# Mutational analysis of a minibinder against a Flaviaesturariibacter DUF3106 protein

The target was a DUF3106 domain-containing protein from Flaviaesturariibacter, possibly a single domain of it, and the binder was a 93-residue minibinder.

Target sequence: MTPDQMRTRLAELQEEWKKYEYLVKARFPTDAEWKAFQQANREQLERARQLKEELIRLRWSLLSEDEKQKARDINRMMRDDSEGPKP

Starting binder sequence: MSKIERRLLAEFVKKIIKKANQGKLESPNSDQLPRLKKLIPELQPLYNEFERLIDDPDSDEESVDKSGRKVLKIVRKMKKLVRFDFFLEIFLD

Predicted starting complex, target first:
């Protein structure tokens, strides 16, 4: 897939994402209400997750190698020191 | 922490604070969002000091590193409260 094809696909996915945005942003005062909402909208929330993952993969693919290295450096800095070191 | 890593961290934290000020912080569930929001007032002054120190050519290396570790401590707490992909989204913006 070319960079231009990726940008076109990204725009299509962003439009579809708008359909699910209200579900992802929903907030509830109790944990019980939140859990009931998740069960009632399980399939739509799963589609939203898959859509978001593809959006992120496309945006990642459009990054330069330099930008990808910066993201890896940030992730390394965020790692908890209680784990074993990476070489 | 290298000079490049210091600047990268400062830029990243600036984006986190920008998202928070826009009301765009996200968490996996509703009871974790208040905890996440409480970290922003703690992060802001630490970021301000860190940015000041990395921009000042007279800053000693120990003071800069100590400031960076304070910032990282808060950001690592935030990492435990956000969606797995939230920090990647911050970076992509």
């Amino acid at each position: 897939m070319t960079p231009d094809q990726m940008r076109t696909r990204l725009a299509e996915l962003q439009e579809e994402w708008k359909k699910y945005e209200y579900l992802v942003k929903a907030r509830f005062p109790t944990d019980a209400e939140w859990k009931a909402f998740q069960q009632a909208n399980r399939e739509q929330l799963e589609r939203a997750r898959q859509l978001k993952e593809e959006l992120i993969r496309l945006r990642w693919s459009l990054l330069s190698e330099d930008e990808k290295q910066k993201a890896r450096d940030i992730n390394r800095m965020m790692r908890d020191d209680s784990e074993g070191p990476k070489p | 922490m290298s000079k490049i890593e210091r600047r990268l961290l400062a830029e990243f934290v600036k984006k986190i604070i920008k998202k928070a000020n826009q009301g765009k912080l996200e968490s996996p569930n509703s009871d974790q969002l208040p905890r996440l929001k409480k970290l922003i007032p703690e992060l802001q002054p630490l970021y301000n000091e860190f940015e000041r120190l990395i921009d000042d050519p007279d800053s000693d290396e120990e003071s800069v590193d100590k400031s960076g570790r304070k910032v990282l401590k808060i950001v690592r707490k935030m990492k435990k409260l956000v969606r797995f992909d939230f920090f990647l989204e911050i970076f992509l913006d």

The starting site was largely helical. It combined hydrophobic target residues (Ile56, Trp60, Leu63, Ile74, Met77, Met78) with charged ones (Lys52, Arg59, Lys70, Arg76), and was engaged by binder helices 1, 3 and 4. Each reported effect, like each structure, rested on a model's prediction of the interface rather than on measurement. Every variant was made from, and compared with, the incumbent, the best design up to that point.

## Variant 1

Four mutations were combined: S27V, S30E, L88R and F91L. Binder Ser27 and Ser30 grazed target Arg27 and Phe28, respectively. In helix 4, Leu88 rested on target Ile56 and Trp60, and Phe91 on Leu63, Glu67, Lys70, Ala71 and Ile74.

Computed binding went up, and the variant became the incumbent. Arg88 retained Ile56 and formed a salt bridge with target Glu53, Leu91 kept only Ile74, and Val27 and Glu30 made little contact. Arginine may have suited a site where hydrophobic surface adjoins an acid, but no mutation could be credited individually.

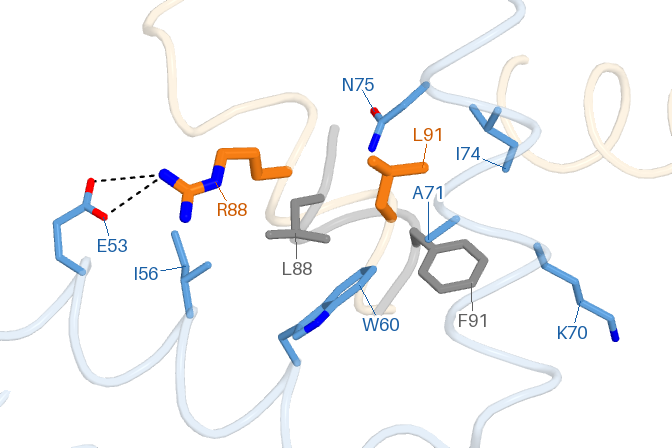
F91L and L88R near target Glu53, Ile56, Trp60 and Ile74, with old side chains gray, new ones orange and target residues blue. These views use one predicted model apiece and draw its polar contacts as dashes; the discussion ignores those that don't recur across predictions.

## Variant 2

E30D and E89D each shortened an acid. Glu30, in helix 2, brushed target Arg27 and Phe28, while Glu89, in helix 4, packed and ion-paired with target Lys52.

Computed binding was essentially unchanged, so the incumbent stayed. Asp30 paired with Arg27, and Asp89 with Lys52 and Arg59. Both positions kept their charge, and the added salt bridges brought no evident benefit.

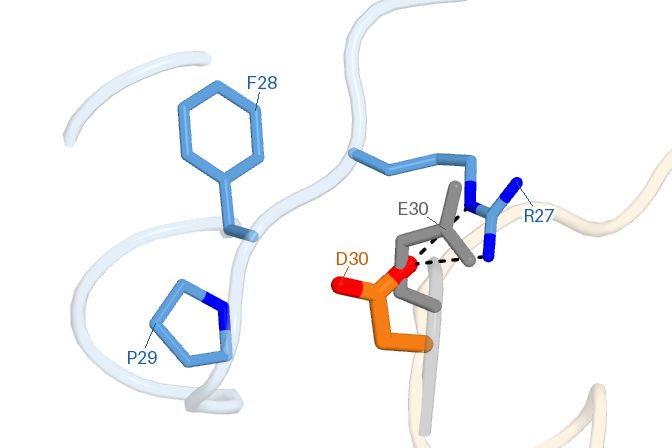
E30D near target Arg27, Phe28 and Pro29, with the old binder laid onto the new pose.

## Variant 3

E5A truncated a helix 1 glutamate that bridged to target Arg76, packed against Met77 and lay near the like-charged Asp73.

The mutation was expected to hurt and was dropped. Ala5 kept only Met77, and the binder's own Arg76 lost a hydrogen bond to the backbone of target Arg79. In this background, the lost polar contacts may have outweighed relief from charge repulsion.

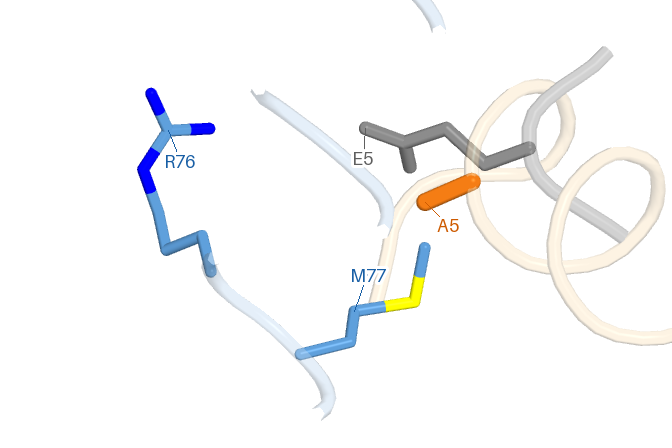
E5A beside target Arg76 and Met77.

## Variant 4

This variant carried F12V, L25Q, K79R and L92E. Binder Phe12 lay against target Ile74 and Met78, Lys79 against Met78, and Leu92 against Ile56, Arg59, Trp60 and Leu63. Leu25 had no stable partner.

By the model, the variant was far less likely to bind, and it was discarded. It could not be placed reliably on the target, leaving its contacts unknown. Shrinking Phe12 and putting a charge into the mostly hydrophobic surroundings of Leu92 were both plausible causes.

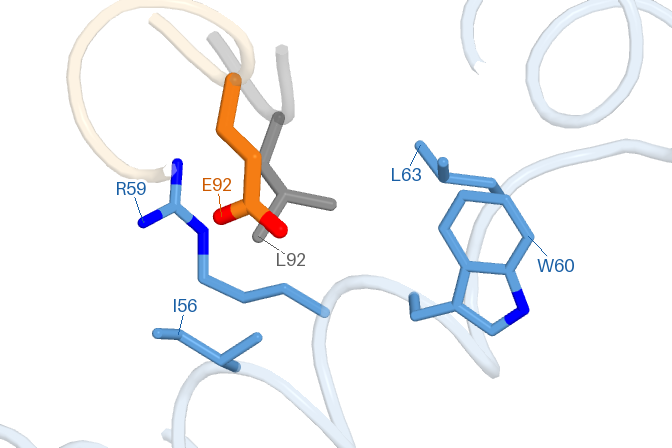
L92E near target Ile56, Arg59, Trp60 and Leu63, with the variant laid onto the earlier design's pose.

## Variant 5

N29T and Q32R altered the start of helix 2 and the preceding loop. Asn29 only skimmed target Asp31 and Trp34, and Gln32 made no lasting contact.

The pair was predicted to boost binding and was carried forward. Thr29 packed against target Thr30, Asp31 and Trp34 and hydrogen-bonded to Asp31, which also formed a salt bridge with Arg32. Binder Pro28 gained a backbone hydrogen bond with target Phe28, and Glu26 paired with target Lys25. Together, the mutations appeared to turn a glancing contact into a second anchor.

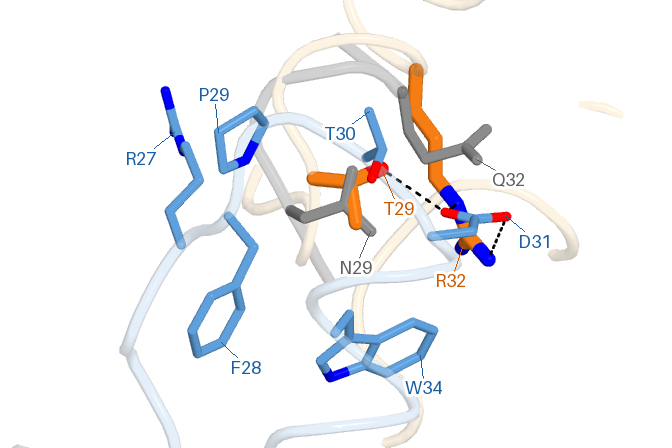
N29T and Q32R near target Phe28, Thr30, Asp31 and Trp34, with the old binder laid onto the new pose.

## Variant 6

D31Y was paired with L72M. Binder Asp31 made a backbone hydrogen bond with target Pro29 but sat near the target's own Asp31. Leu72, in helix 3, contacted target Met77 and Met78.

Computed binding went down, and neither mutation was kept. Tyr31 lost the hydrogen bond and scarcely reached Phe28 and Pro29, while Met72 only brushed the two methionines. Loosening at either patch could have offset removal of the charge clash.

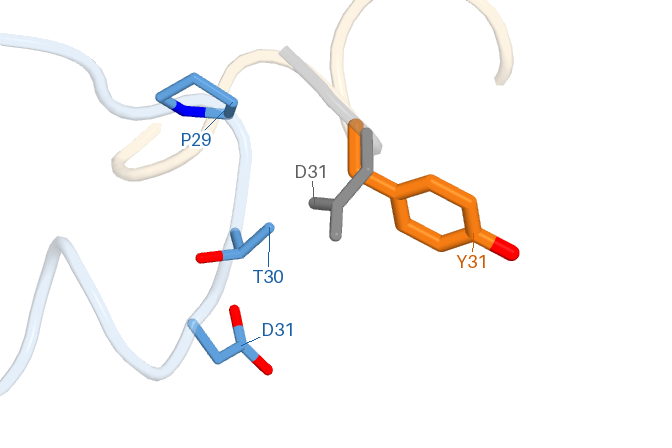
D31Y near target Pro29, Thr30 and Asp31.

## Variant 7

E5Q and R32H removed two charges. Glu5 bridged to target Arg76 beside Asp73 and Met77, and Arg32 bridged to target Asp31.

The combination was expected to hurt greatly and was rejected. Gln5 kept only Met77, His32 found no steady partner, and binder Glu26 and Pro28 lost their bonds to target Lys25 and Phe28. Losing both salt bridges, with some fraying of the second anchor, was a likely explanation.

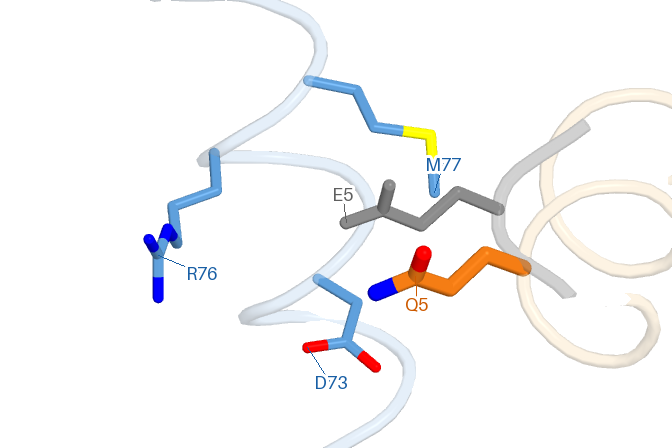
E5Q near target Asp73, Arg76 and Met77.

## Variant 8

L9I replaced a helix 1 leucine that packed against target Met77.

The model found the variant about as likely to bind as the incumbent, which was retained. Ile9 made the same contact, suggesting that either aliphatic shape sufficed.

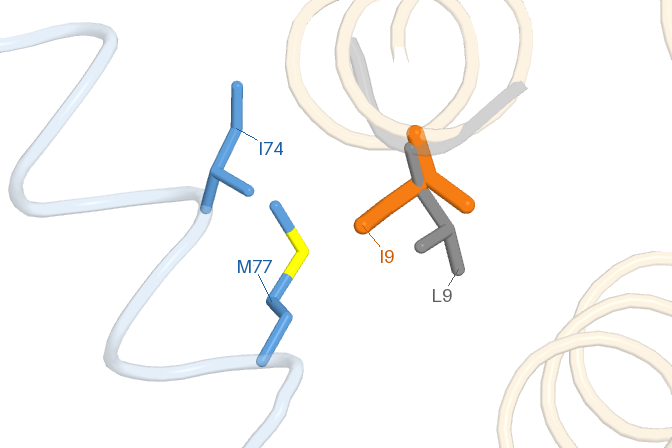
L9I beside target Ile74 and Met77.

## Variant 9

L8A trimmed the neighbouring leucine, which leaned on target Lys70.

This single mutation was predicted to boost binding and entered the incumbent. Ala8 still touched Lys70, while binder Leu9 reached target Ile74 and Glu11 formed a salt bridge with Lys70. The smaller side chain probably let helix 1 settle more favorably against the target.

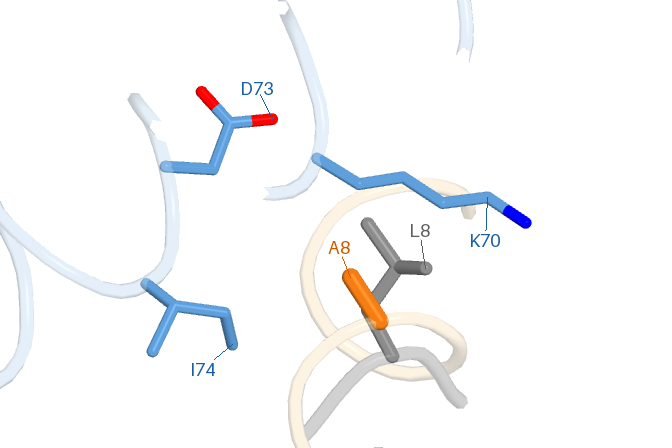
L8A near target Lys70, Asp73 and Ile74.

## Variant 10

R35Q changed a helix 2 residue with no persistent contact, and E89M replaced the acid bridging to target Lys52 and Arg59.

No appreciable effect on binding was predicted, and the incumbent stood. Gln35 remained free, and Met89 lay against target Ile56 and Arg59. Hydrophobic packing may have compensated for the lost salt bridges.

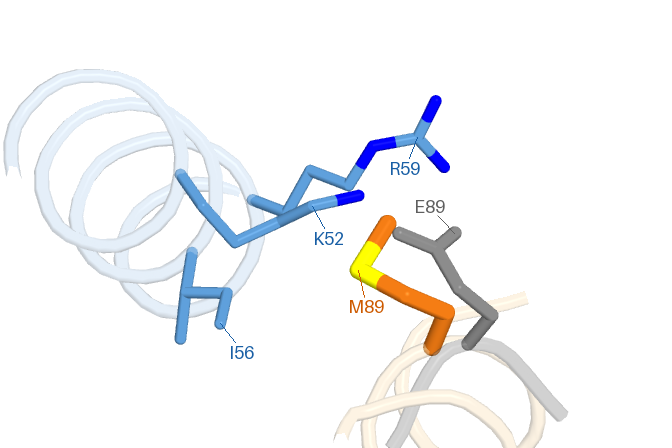
E89M near target Lys52, Ile56 and Arg59.

## Variant 11

E5A and E89D were combined. Glu5 now packed against target Asp73 as well as bridging to target Arg76, and Glu89 paired with Lys52 and Arg59.

Computed binding held level, so neither mutation was adopted. Ala5 touched Asp73, and Asp89 preserved both salt bridges and added a backbone hydrogen bond to Arg59. Unlike in variant 3, losing Glu5 carried no net cost, perhaps owing to the altered background or to Asp89.

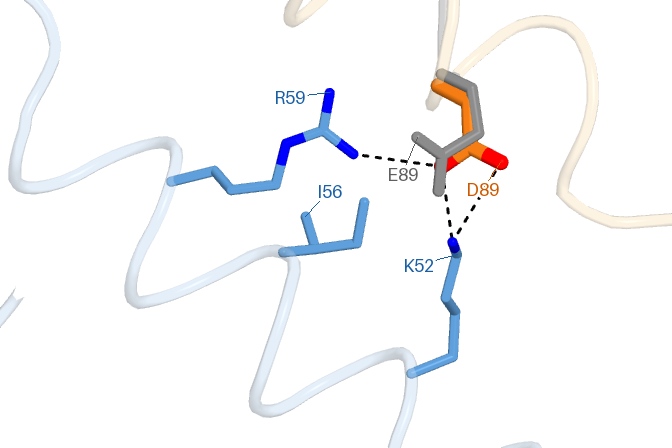
E89D near target Lys52, Ile56 and Arg59.

## Variant 12

R32M, R35K, R76L and L92F were introduced together. Arg32 paired with target Asp31, and Arg35 had no regular partner. Binder Arg76 packed on target Met78 and hydrogen-bonded to the backbone of Met77 and Met78, while Leu92 contacted Ile56 and Arg59.

The set was predicted to diminish binding sharply and was abandoned. Met32 and Lys35 made no steady contact, and Thr29 lost its hold on target Asp31. Leu76 kept the packing but not the hydrogen bonds, and Phe92 added target Leu63. Polar losses at two patches probably dominated.

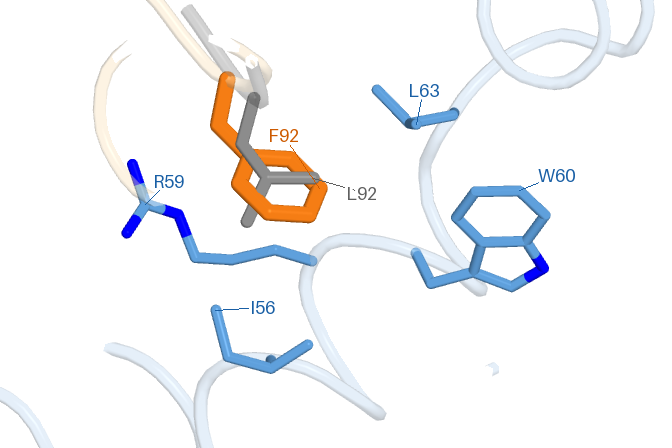
L92F near target Ile56, Arg59, Trp60 and Leu63.

## Variant 13

T29S removed a methyl group, and R32E reversed a charge. Thr29 packed against target Phe28, Thr30, Asp31 and Trp34 and hydrogen-bonded to Asp31, the partner of Arg32.

Computed binding went down steeply, leaving the incumbent in place. Ser29 made only faint contact, Glu32 had no stable partner, and binder residues 28 and 31 lost their backbone hydrogen bonds to the target loop. Reduced packing and repulsion from target Asp31 could both have released this anchor.

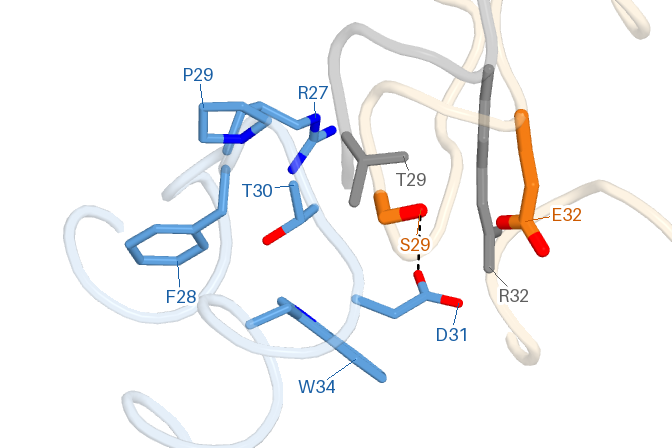
T29S and R32E near target Phe28, Thr30, Asp31 and Trp34.

## Variant 14

E5A was combined with D31E. Glu5 contacted target Asp73 and Arg76, and binder Asp31 hydrogen-bonded through its backbone to target Pro29, close to target Asp31.

The variant was more likely to bind, by the model, and became the incumbent. Ala5 touched Asp73. Glu31 kept the Pro29 bond, packed against target Thr30 and Asp31, and hydrogen-bonded to the latter's backbone, although the like charges remained close. Since E5A had not helped previously, the longer reach of Glu31 was the likelier cause, but it was not tested alone.

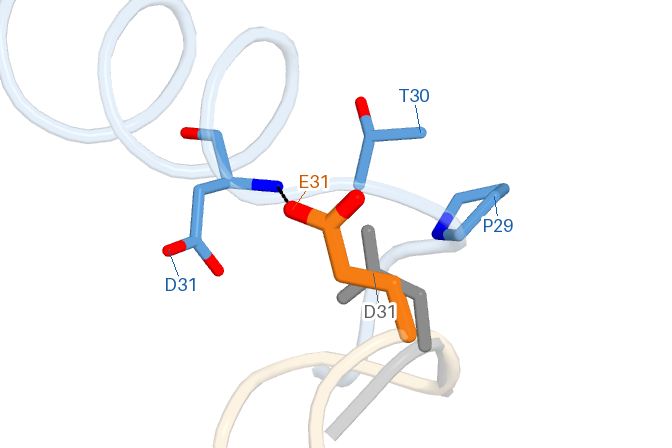
D31E near target Pro29, Thr30 and Asp31.

## Variant 15

I54V, in helix 2, and E62D, in helix 3, shortened residues without any consistent target contact.

The pair was expected neither to help nor to hurt and was not kept. Val54 and Asp62 also stayed off the interface, as might be anticipated for conservative changes there.

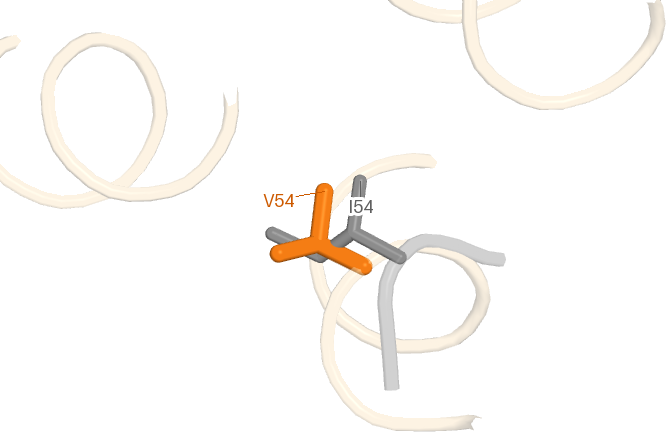
I54V, with no target residue close enough to be drawn.

## Variant 16

T29V and E89W replaced two polar residues. Thr29 packed along target Phe28, Thr30, Asp31 and Trp34 and hydrogen-bonded to Asp31, while Glu89 bridged to Lys52 and Arg59.

The model rated this variant less likely to bind, and it was set aside. Val29 kept most of the packing but not the hydrogen bond, and Trp89 spread over target Lys52, Leu55, Ile56 and Arg59. Because Met89 had been tolerated, the missing hydroxyl was a reasonable suspect, though the bulk of tryptophan could not be excluded.

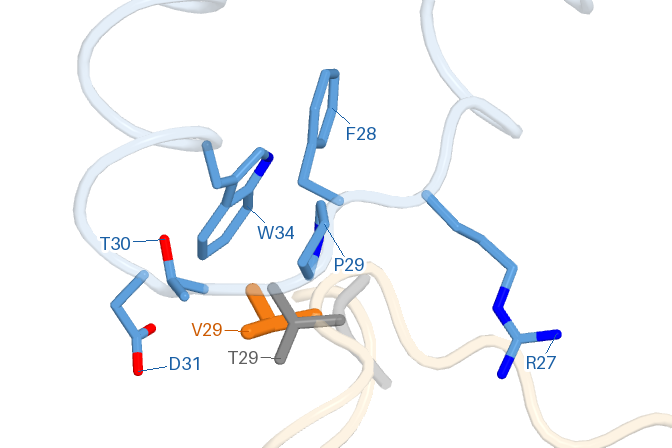
T29V near target Phe28, Thr30, Asp31 and Trp34.

## Variant 17

R32H alone replaced the arginine paired with target Asp31.

The mutation was predicted to diminish binding and was not adopted. His32 packed against target Trp34 instead, and Thr29 exchanged much of its packing for hydrogen bonds to the target backbone. Histidine, shorter and mostly neutral, apparently could not make up for the salt bridge.

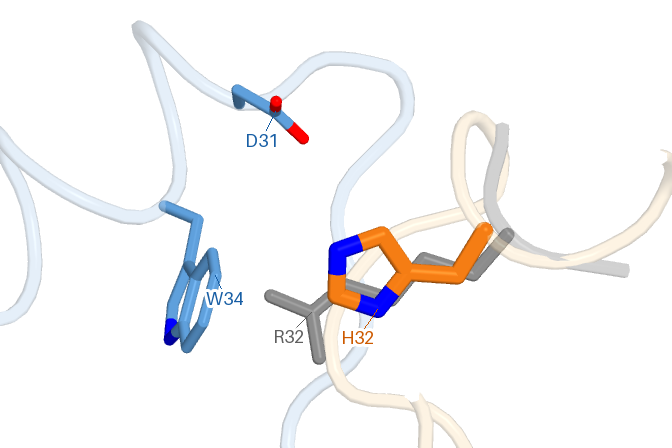
R32H near target Asp31 and Trp34.

## Variant 18

V75Y enlarged a helix 3 valine resting on target Met78, and R83L replaced a loop arginine near the like-charged target Lys25.

Computed binding went down markedly, and the incumbent was kept. Tyr75 still contacted Met78, but binder Arg76 and Lys79 no longer packed against it, and Leu83 merely grazed target Val24. The tyrosine may have crowded out its neighbours, although R83L could also have contributed.

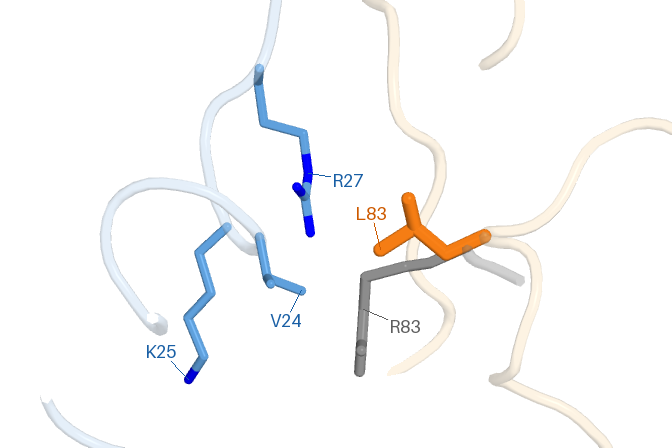
R83L near target Val24, Lys25 and Arg27.

## Final design

Variant 14 was the best overall, carrying E5A, L8A, S27V, N29T, S30E, D31E, Q32R, L88R and F91L. Its interface was modelled with confidence, and it was predicted to be far more likely to bind than the starting design.

Final binder sequence: MSKIARRALAEFVKKIIKKANQGKLEVPTEERLPRLKKLIPELQPLYNEFERLIDDPDSDEESVDKSGRKVLKIVRKMKKLVRFDFFREILLD

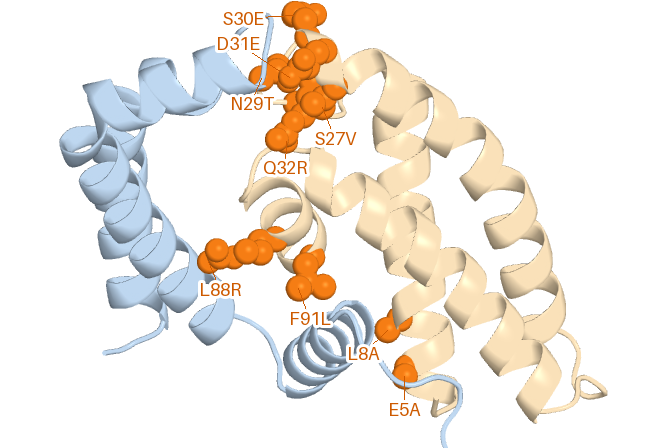
The final complex, with the target pale blue, the binder pale orange and side chains differing from the start shown as orange spheres.

## What the predictions favored

Around target Asp31 and Trp34, the predictions favored arginine at binder position 32 for its salt bridge, and threonine at 29, which both packed and hydrogen-bonded. Glutamate at 31 accompanied these, with backbone hydrogen bonds joining binder residues 28, 30 and 31 to the target loop.

Target Ile74, Met77 and Met78 were covered by hydrophobic binder residues Leu9, Phe12, Leu72, Val75 and Leu91, with binder Arg76 bonding to the adjacent backbone. A small residue was favored at position 8, beside the salt bridge from Glu11 to target Lys70, while the value of an acid at 5 depended on context. In helix 4, Arg88 complemented target Glu53, Leu92 covered Ile56, and acids at 85, 89 and 93 faced Lys52 and Arg59, although 89 also tolerated methionine.

The clearest change to avoid was loss of Arg32. On the weaker evidence of combined mutations, the predictions also disfavored removing the methyl or hydroxyl of Thr29, placing tyrosine at 31 or 75, shrinking Phe12, putting a charge at 92 and giving up the hydrogen bonds of binder Arg76.